Mutational analysis of a minibinder against a Georgenia STAS domain-containing protein

Target, STAS domain-containing protein from Georgenia: MARAQEAGWVSVLASETATRLVLTGELDEAVIHDLRAAVDAAARRALPTEIDARNVTFMDSSSVAALTRLAARLSTRPRLIEPPELLRFLLDVTKLDEAMDVVEQDPGFVGEPLHRKPDVTPA

Starting minibinder: DNLFDGMSREEFREYVAEVDERQREKNAELAKRDPELAREADRAFLRLLRSIPRDFREAQRAARARQ

Backbone model:
């Protein structure tokens, strides 16, 4: 039956030596603010940064631009981990991923979430 | 470091035309191997292409603010 479209989701994992952005689903206007916040957090850490794209089903040009801006703020090129064939096709056709290095096999990451959902505080 | 920074209207039209031609060529090749993925890629491409004019406007506005 029709494939369910998943809302985009962004999280940040941190270790003492690296940062990993974990991206899931469709990255578009619905999550661009979350993505930009994650990009800013990763840039402030100023460590080698990886972008886990294995569960990304779509990425619009603003989302790619946000990741490209991250690359400009870091001393090393971010690594795009295991992008699905559909995403690789789109980025290749449009050349929007020229600021990143594609890695086909995840080298692994041991770290903890940097961003937790805020506590809902009764006012 | 926006892809569209400093791009004129003519350069943008040329970029879009080039991307559209690349899509047709690469999608036709993909369709020989995986027609369902080629159809999905075409839908995703059209959706991504629609987002590019917005980013172009953002880049132009940023460049003008820098003067």
């Amino acid at each position: 039956m029709a494939r369910a479209q998943e809302a985009g989701w962004v999280s940040v994992l941190a270790s003492e030596t690296a940062t990993r952005l974990v991206l899931t689903g469709e990255l578009d206007e619905a999550v661009i603010h979350d993505l930009r916040a994650a990009v800013d957090a990763a840039a402030r850490r100023a460590l080698p940064t990886e972008i886990d794209a294995r569960n990304v089903t779509f990425m619009d040009s603003s989302s790619v631009a946000a990741l490209t801006r991250l690359a400009a703020r870091l001393s090393t090129r971010p690594r795009l981990i295991e992008p699905p064939e559909l995403l690789r096709f789109l980025l290749d056709v449009t050349k929007l991923d020229e600021a990143m290095d594609v890695v086909e096999q995840d080298p692994g990451f041991v770290g903890e979430p940097l961003h937790r959902k805020p506590d809902v505080t009764p006012a | 470091d926006n892809l569209f920074d400093g791009m004129s209207r003519e350069e943008f039209r040329e970029y879009v035309a080039e991307v559209d031609e690349r899509q047709r060529e690469k999608n036709a090749e993909l369709a020989k191997r995986d027609p369902e993925l080629a159809r999905e890629a075409d839908r995703a491409f059209l959706r991504l292409l629609r987002s590019i004019p917005r980013d172009f406007r953002e880049a132009q506005r940023a460049a003008r603010a820098r003067q």

All structures and binding effects described here were predicted by computation, and none was measured.

(1) Engineered into the starting design, the first parent, V19Y and A41F were predicted to loosen binding greatly. In binder helix 1, Tyr19 lay against target Val93, whereas Val19 had contacted Thr94. In helix 2, Ala41 had rested on target Phe89, and Phe41 also reached Glu85 and Leu86. The salt bridge from binder Glu18 to target Lys95 was lost. One or both rings may have been too bulky to let the helices settle, and neither was kept.

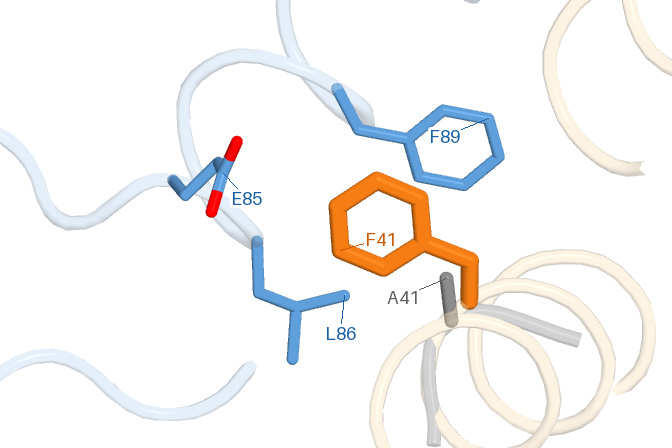
A41F beside target Glu85, Leu86 and Phe89, with the old side chain in gray, the new one in orange and target residues in blue. In every panel, a dashed line is a polar contact in that particular model; a bond that most other predictions lack is treated as absent in the text.

(2) Against the target, the Q23L/P53Y form was predicted to perform better than the parent. Gln23 in helix 1 had only grazed target Phe89 and Val93, whereas Leu23 packed against Phe89, plausibly because a nonpolar side chain suited this hydrophobic patch. Position 53 in helix 2 had no stable contact as either proline or tyrosine, although removing a helical proline could have helped indirectly. This mutant became the parent.

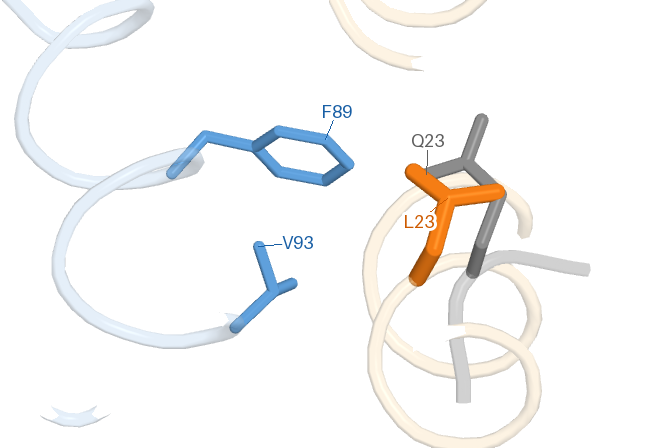
Q23L beside target Phe89 and Val93.

(3) With D1S and A41K, interaction with the target was expected to be strongly disfavoured. The binder's N-terminal Asp1 had formed a salt bridge with target Arg69, which neutral Ser1 only brushed. Lys41 added packing on target Glu85 and Leu86 and paired with Glu85, but binder Arg33 lost its own bridge to that residue. The lost charge pairs or crowding at position 41 could have been responsible. The parent was retained.

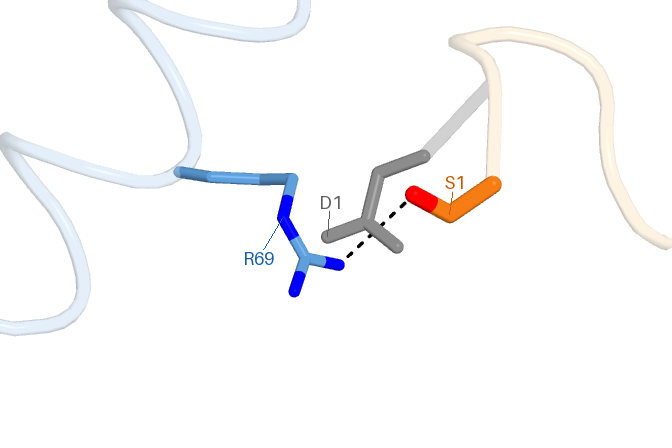
D1S beside target Arg69.

(4) Introduced into the parent, N27L and E29K were predicted to leave binding about the same. In helix 1, Asn27 had packed against target Phe89, and Leu27 made only a glancing contact despite being more hydrophobic. Binder position 29 had no stable contact with either charge. Neither mutation was carried forward.

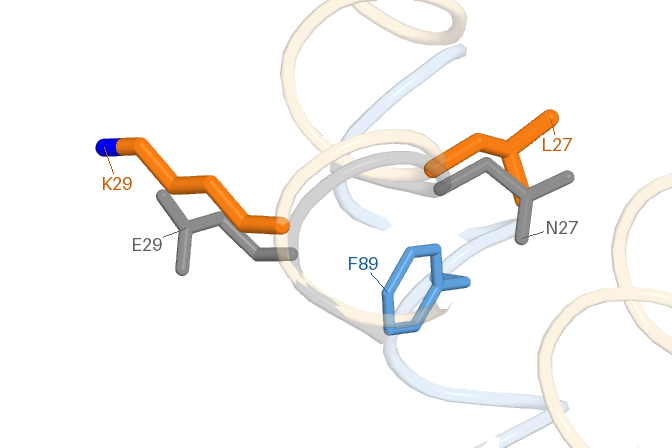
N27L and E29K, with target Phe89.

(5) The L30F/E40D form was computed to perform on a par with the parent. Leu30 in helix 1 had scarcely reached target Glu85, while the larger Phe30 packed against Glu85 and Phe89. In helix 2, shortening Glu40 to aspartate removed a marginal contact with target Leu86. The added aromatic packing brought no evident net benefit, and the parent stood.

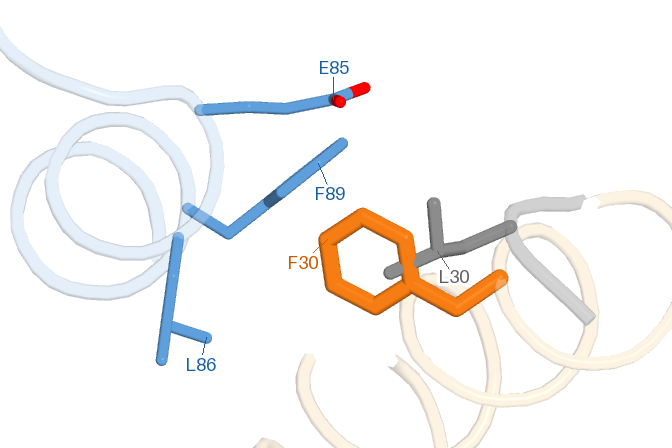
L30F beside target Glu85, Leu86 and Phe89.

(6) For the R22Q/I52T mutant, interaction was predicted to be disfavoured. Arg22 in helix 1 had packed against target Asp92 and Val93, engaging Asp92 through both a salt bridge and a hydrogen bond to its backbone. The shorter, neutral Gln22 held no stable contact, and the bridge from binder Glu18 to target Lys95 also disappeared. Position 52 in helix 2 only skimmed target Ser61 before and after, making position 22 the likelier cause. Both mutations were dropped.

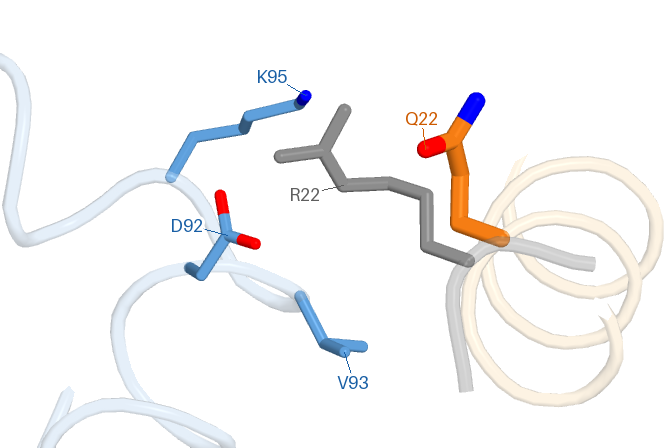
R22Q beside target Asp92, Val93 and Lys95.

(7) Placed in the parent, F4E and E40T were predicted to weaken binding. Phe4 in the binder's N-terminal loop had lightly touched target Ser61, and Glu4 lost that contact. Position 40 stayed marginal to target Leu86. Binder Asp1 and Leu3 lost packing on target Arg69 and Ala65, respectively, suggesting that replacing the aromatic ring with a charge had unsettled the loop. The parent was kept.

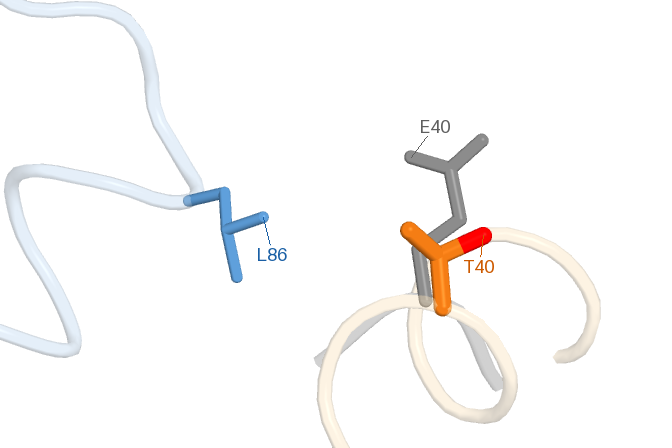
E40T beside target Leu86.

(8) Against the target, the R9E/R47I form was predicted to outperform the parent. Position 9 in helix 1 had no stable contact in either form. Ile47 in helix 2 gave up the salt bridges from Arg47 to target Glu26 and Asp28 but kept the packing on Phe58. Elsewhere, binder Leu3 gained contacts with target Thr68 and Leu96, and Tyr15 hydrogen-bonded to the backbone of target Thr94. Nonpolar contact with Phe58 apparently sufficed at position 47, perhaps because exposed salt bridges often contribute little. Both mutations passed into the new parent.

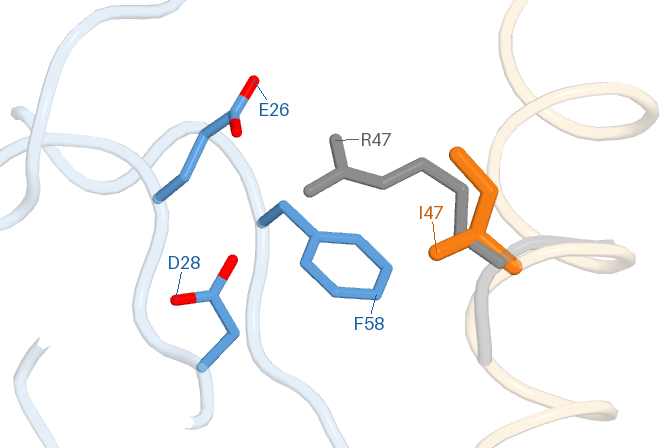
R47I beside target Glu26, Asp28 and Phe58.

(9) With R33H and A41G, interaction was expected to be heavily disfavoured. His33 in helix 1 replaced the arginine's salt bridge to target Glu85 with a hydrogen bond. Gly41 lost the alanine's contact with target Phe89 and only grazed Leu86, and glycine also tends to destabilize helices. Larger and smaller residues at position 41 had now both accompanied large losses, suggesting a close fit for alanine, although each came with a second mutation. The parent was unchanged.

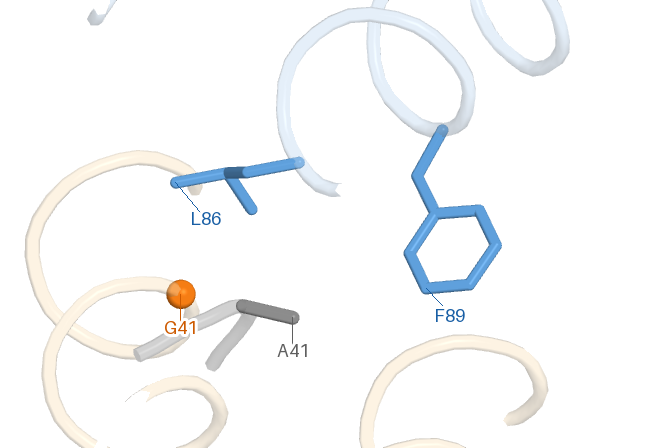
A41G beside target Leu86 and Phe89.

(10) Engineered into the parent, S8T and E14A were predicted to preserve binding. Neither position 8 in the N-terminal loop nor position 14 in helix 1 contacted the target stably before or after, consistent with the neutral result. They were not adopted.

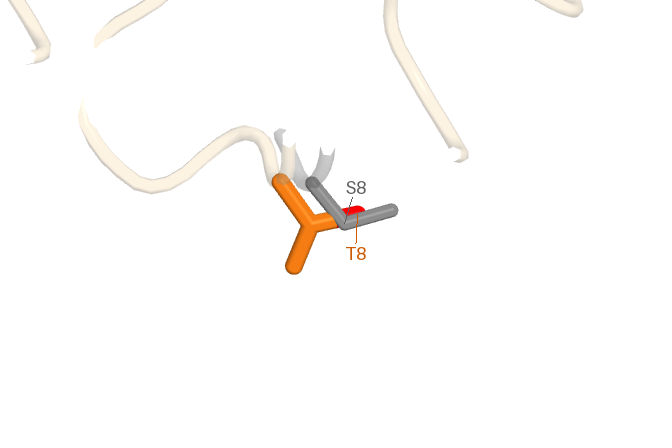
S8T, with no target residue near enough to be drawn.

(11) The R22N/I47F form was modelled as performing about as well as the parent. In this parent, Arg22 had packed on target Val93 and hydrogen-bonded to its backbone, and Asn22 kept both interactions while losing contact with Lys95. Phe47 packed on target Phe58, as isoleucine had. These conserved contacts probably explained the tolerance, which indicated that a positive charge at position 22 was not indispensable. The parent was retained.

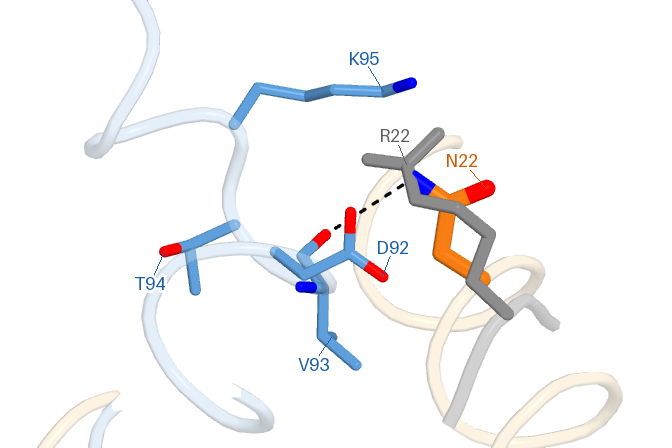
R22N beside target Asp92, Val93, Thr94 and Lys95.

(12) For the A44K/L48M mutant, interaction was predicted to be essentially unaffected. In helix 2, Ala44 had contacted target Leu86, whereas the longer Lys44 lay along Phe58 and Leu90 and formed a salt bridge with Glu26. Met48 kept the leucine's packing on target Phe58 but exchanged Asp60 and Ser61 for Thr94. Gains and losses may have balanced, and neither mutation was kept.

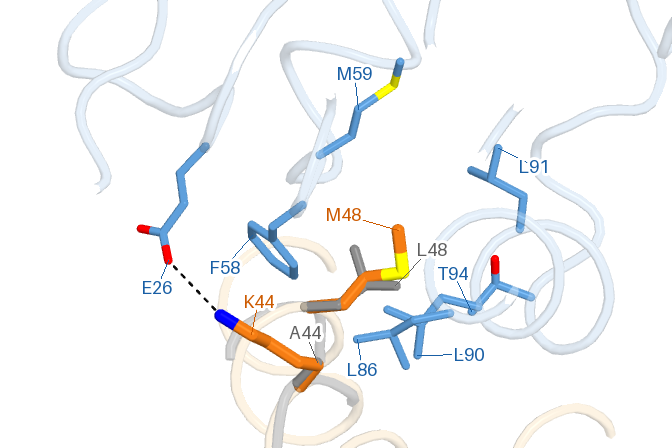
L48M and A44K among target residues including Glu26, Phe58, Leu86, Leu90 and Thr94.

(13) Introduced together, R22K and S51H were predicted to loosen binding. Lys22 still packed on target Val93, but it moved its backbone hydrogen bond from Val93 to Asp92, paired with Asp92 and left Lys95. In helix 2, Ser51 had packed against target Asp60 and hydrogen-bonded to the Ser61 backbone. The bulkier His51 stayed in contact with both and added a hydrogen bond to Asp60, while nearby binder Arg54 lost packing on target Glu29. The contacts did not clearly explain the decline, and the parent stood.

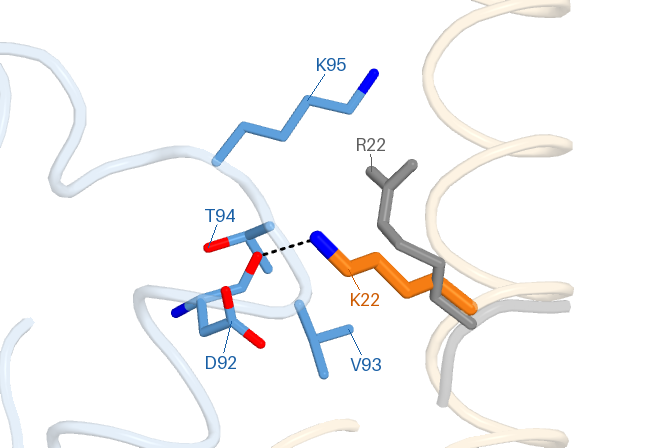
R22K beside target Asp92, Val93, Thr94 and Lys95.

(14) Against the target, the L30Y/R54Y form was predicted to perform far worse than the parent. Tyr30 kept the leucine's packing on target Phe89 and added Glu85. Arg54 in helix 2 had formed salt bridges with target Glu29 and Asp60 and a hydrogen bond with Ser62, all of which Tyr54 lost. Because an aromatic residue at position 30 had been tolerated in mutant 5, removing the positive charge from this acidic site was the more probable cause. Both mutations were discarded.

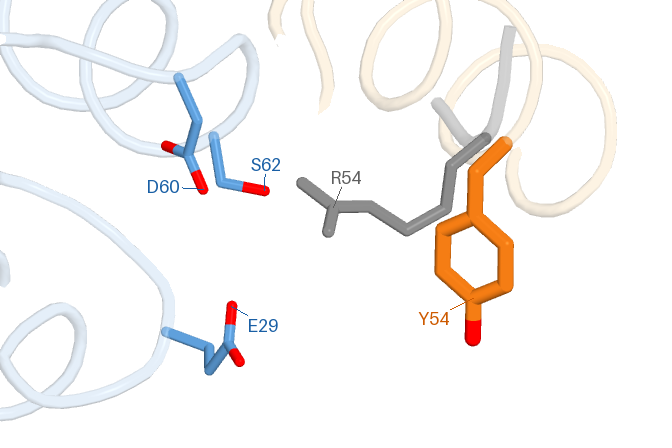
R54Y beside target Glu29, Asp60 and Ser62.

(15) With V19I and L23A, interaction was expected to be favoured. Ile19 packed against target Val93 and Thr94, as valine had, while Ala23 kept Val93 but gave up Phe89. Binder Glu18 regained its salt bridge to target Lys95, and Phe45 in helix 2 gained packing on Val93. Redistributing nonpolar bulk may have seated the helices better around Val93, although the two mutations could not be credited separately. This mutant became the parent.

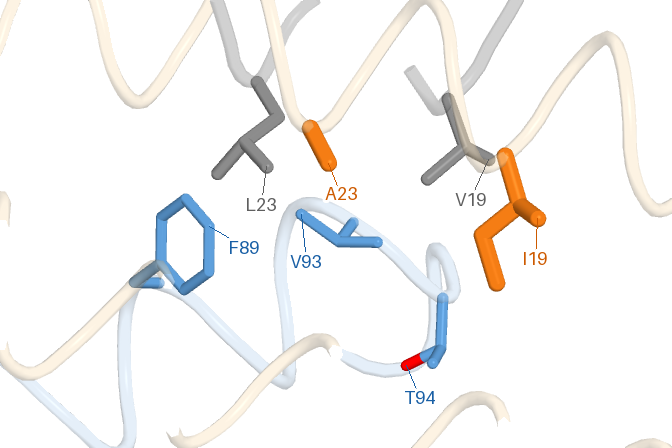
V19I and L23A beside target Phe89, Val93 and Thr94.

(16) Built into the parent, D1S and E18L were predicted to weaken binding. Ser1 offered target Arg69 a hydrogen bond in place of the aspartate's salt bridge and packing. Leu18 in helix 1 lost the glutamate's bridge to target Lys95 and made no stable contact. Each mutation removed an acidic partner of a basic target residue, so either could have contributed. Neither was carried forward.

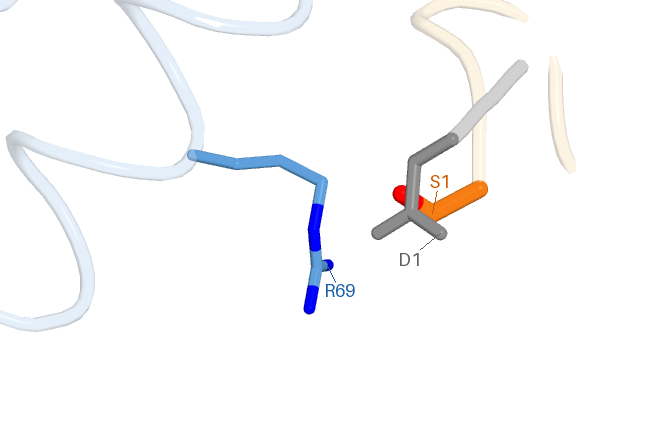
D1S beside target Arg69.

(17) The V16L/I19V form was computed to perform much like the parent. Position 16 in helix 1 had no stable target contact with either residue. Val19 kept target Val93 but lost Thr94, and binder Glu18 lost its bridge to target Lys95. The neutral outcome suggested that isoleucine at position 19 was not by itself the source of the gain in mutant 15. The parent was retained.

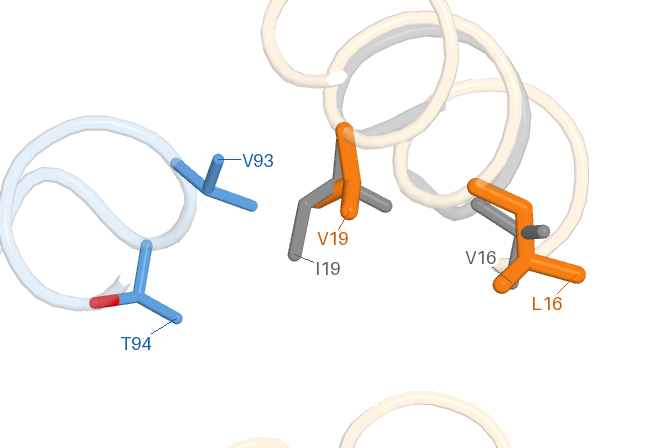
I19V and V16L, with target Val93 and Thr94.

(18) For the R22W/K26Y mutant, interaction was predicted to be disfavoured. Arg22 and Lys26 in helix 1 had both formed salt bridges with target Asp92. Trp22 packed against target Phe89, Asp92 and Val93, and Tyr26 retained only the lysine's contact with Phe89. Aromatic packing apparently did not compensate for losing both charge pairs and the arginine's hydrogen bond to the Asp92 backbone. The parent was kept.

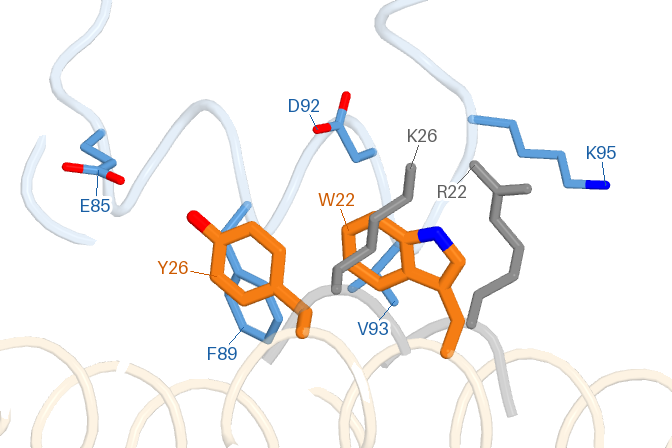
R22W and K26Y beside target Glu85, Phe89, Asp92, Val93 and Lys95.

The best design was mutant 15, which differed from the start by R9E, V19I, Q23A, R47I and P53Y. It was predicted to bind far better than the starting design, and its interface was modelled with confidence.

Final minibinder: DNLFDGMSEEEFREYVAEIDERAREKNAELAKRDPELAREADRAFLILLRSIYRDFREAQRAARARQ

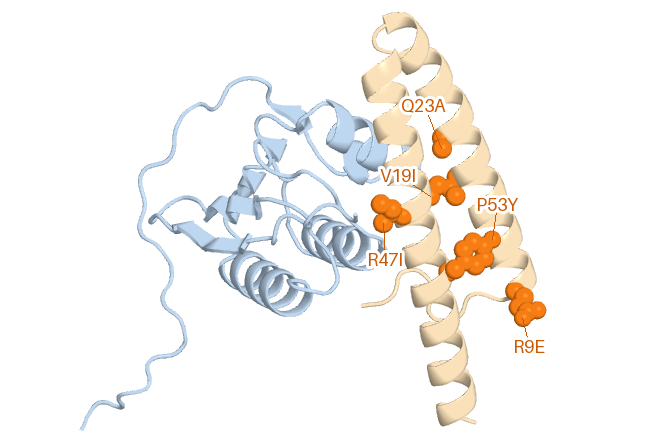
The final complex, with the target in pale blue, the binder in pale orange and side chains differing from the start as orange spheres.

Because mutations were tested in pairs, preferences at single positions remained inferences. The predictions favoured small to medium nonpolar side chains against target Phe89, Val93 and Thr94, with isoleucine or valine at binder position 19 and alanine at 23 and 41, supported by Phe45. Target Phe58 was well served by a hydrophobic residue at 47, either isoleucine or phenylalanine, alongside Leu48.

Around this core, the predictions favoured complementary charges, most clearly binder Arg54 against target Glu29 and Asp60. Binder Asp1, Glu18, Lys26 and Arg33 paired with target Arg69, Lys95, Asp92 and Glu85, respectively. Position 22 suited arginine or asparagine, both able to hydrogen-bond to the target backbone at Asp92 or Val93, although lysine did so too in a mutant that fared worse. Binder Ser51 and Asp55 supplied hydrogen bonds to the target's Ser61–Ser62 segment.

The predictions argued against replacing Ala41, removing the charge at 54, neutralizing both 1 and 18, or placing a charge at 4. Aromatic residues at 19, 22 and 26 also appeared only in mutants predicted to bind less well, and extra contacts alone were no reliable sign of a better design.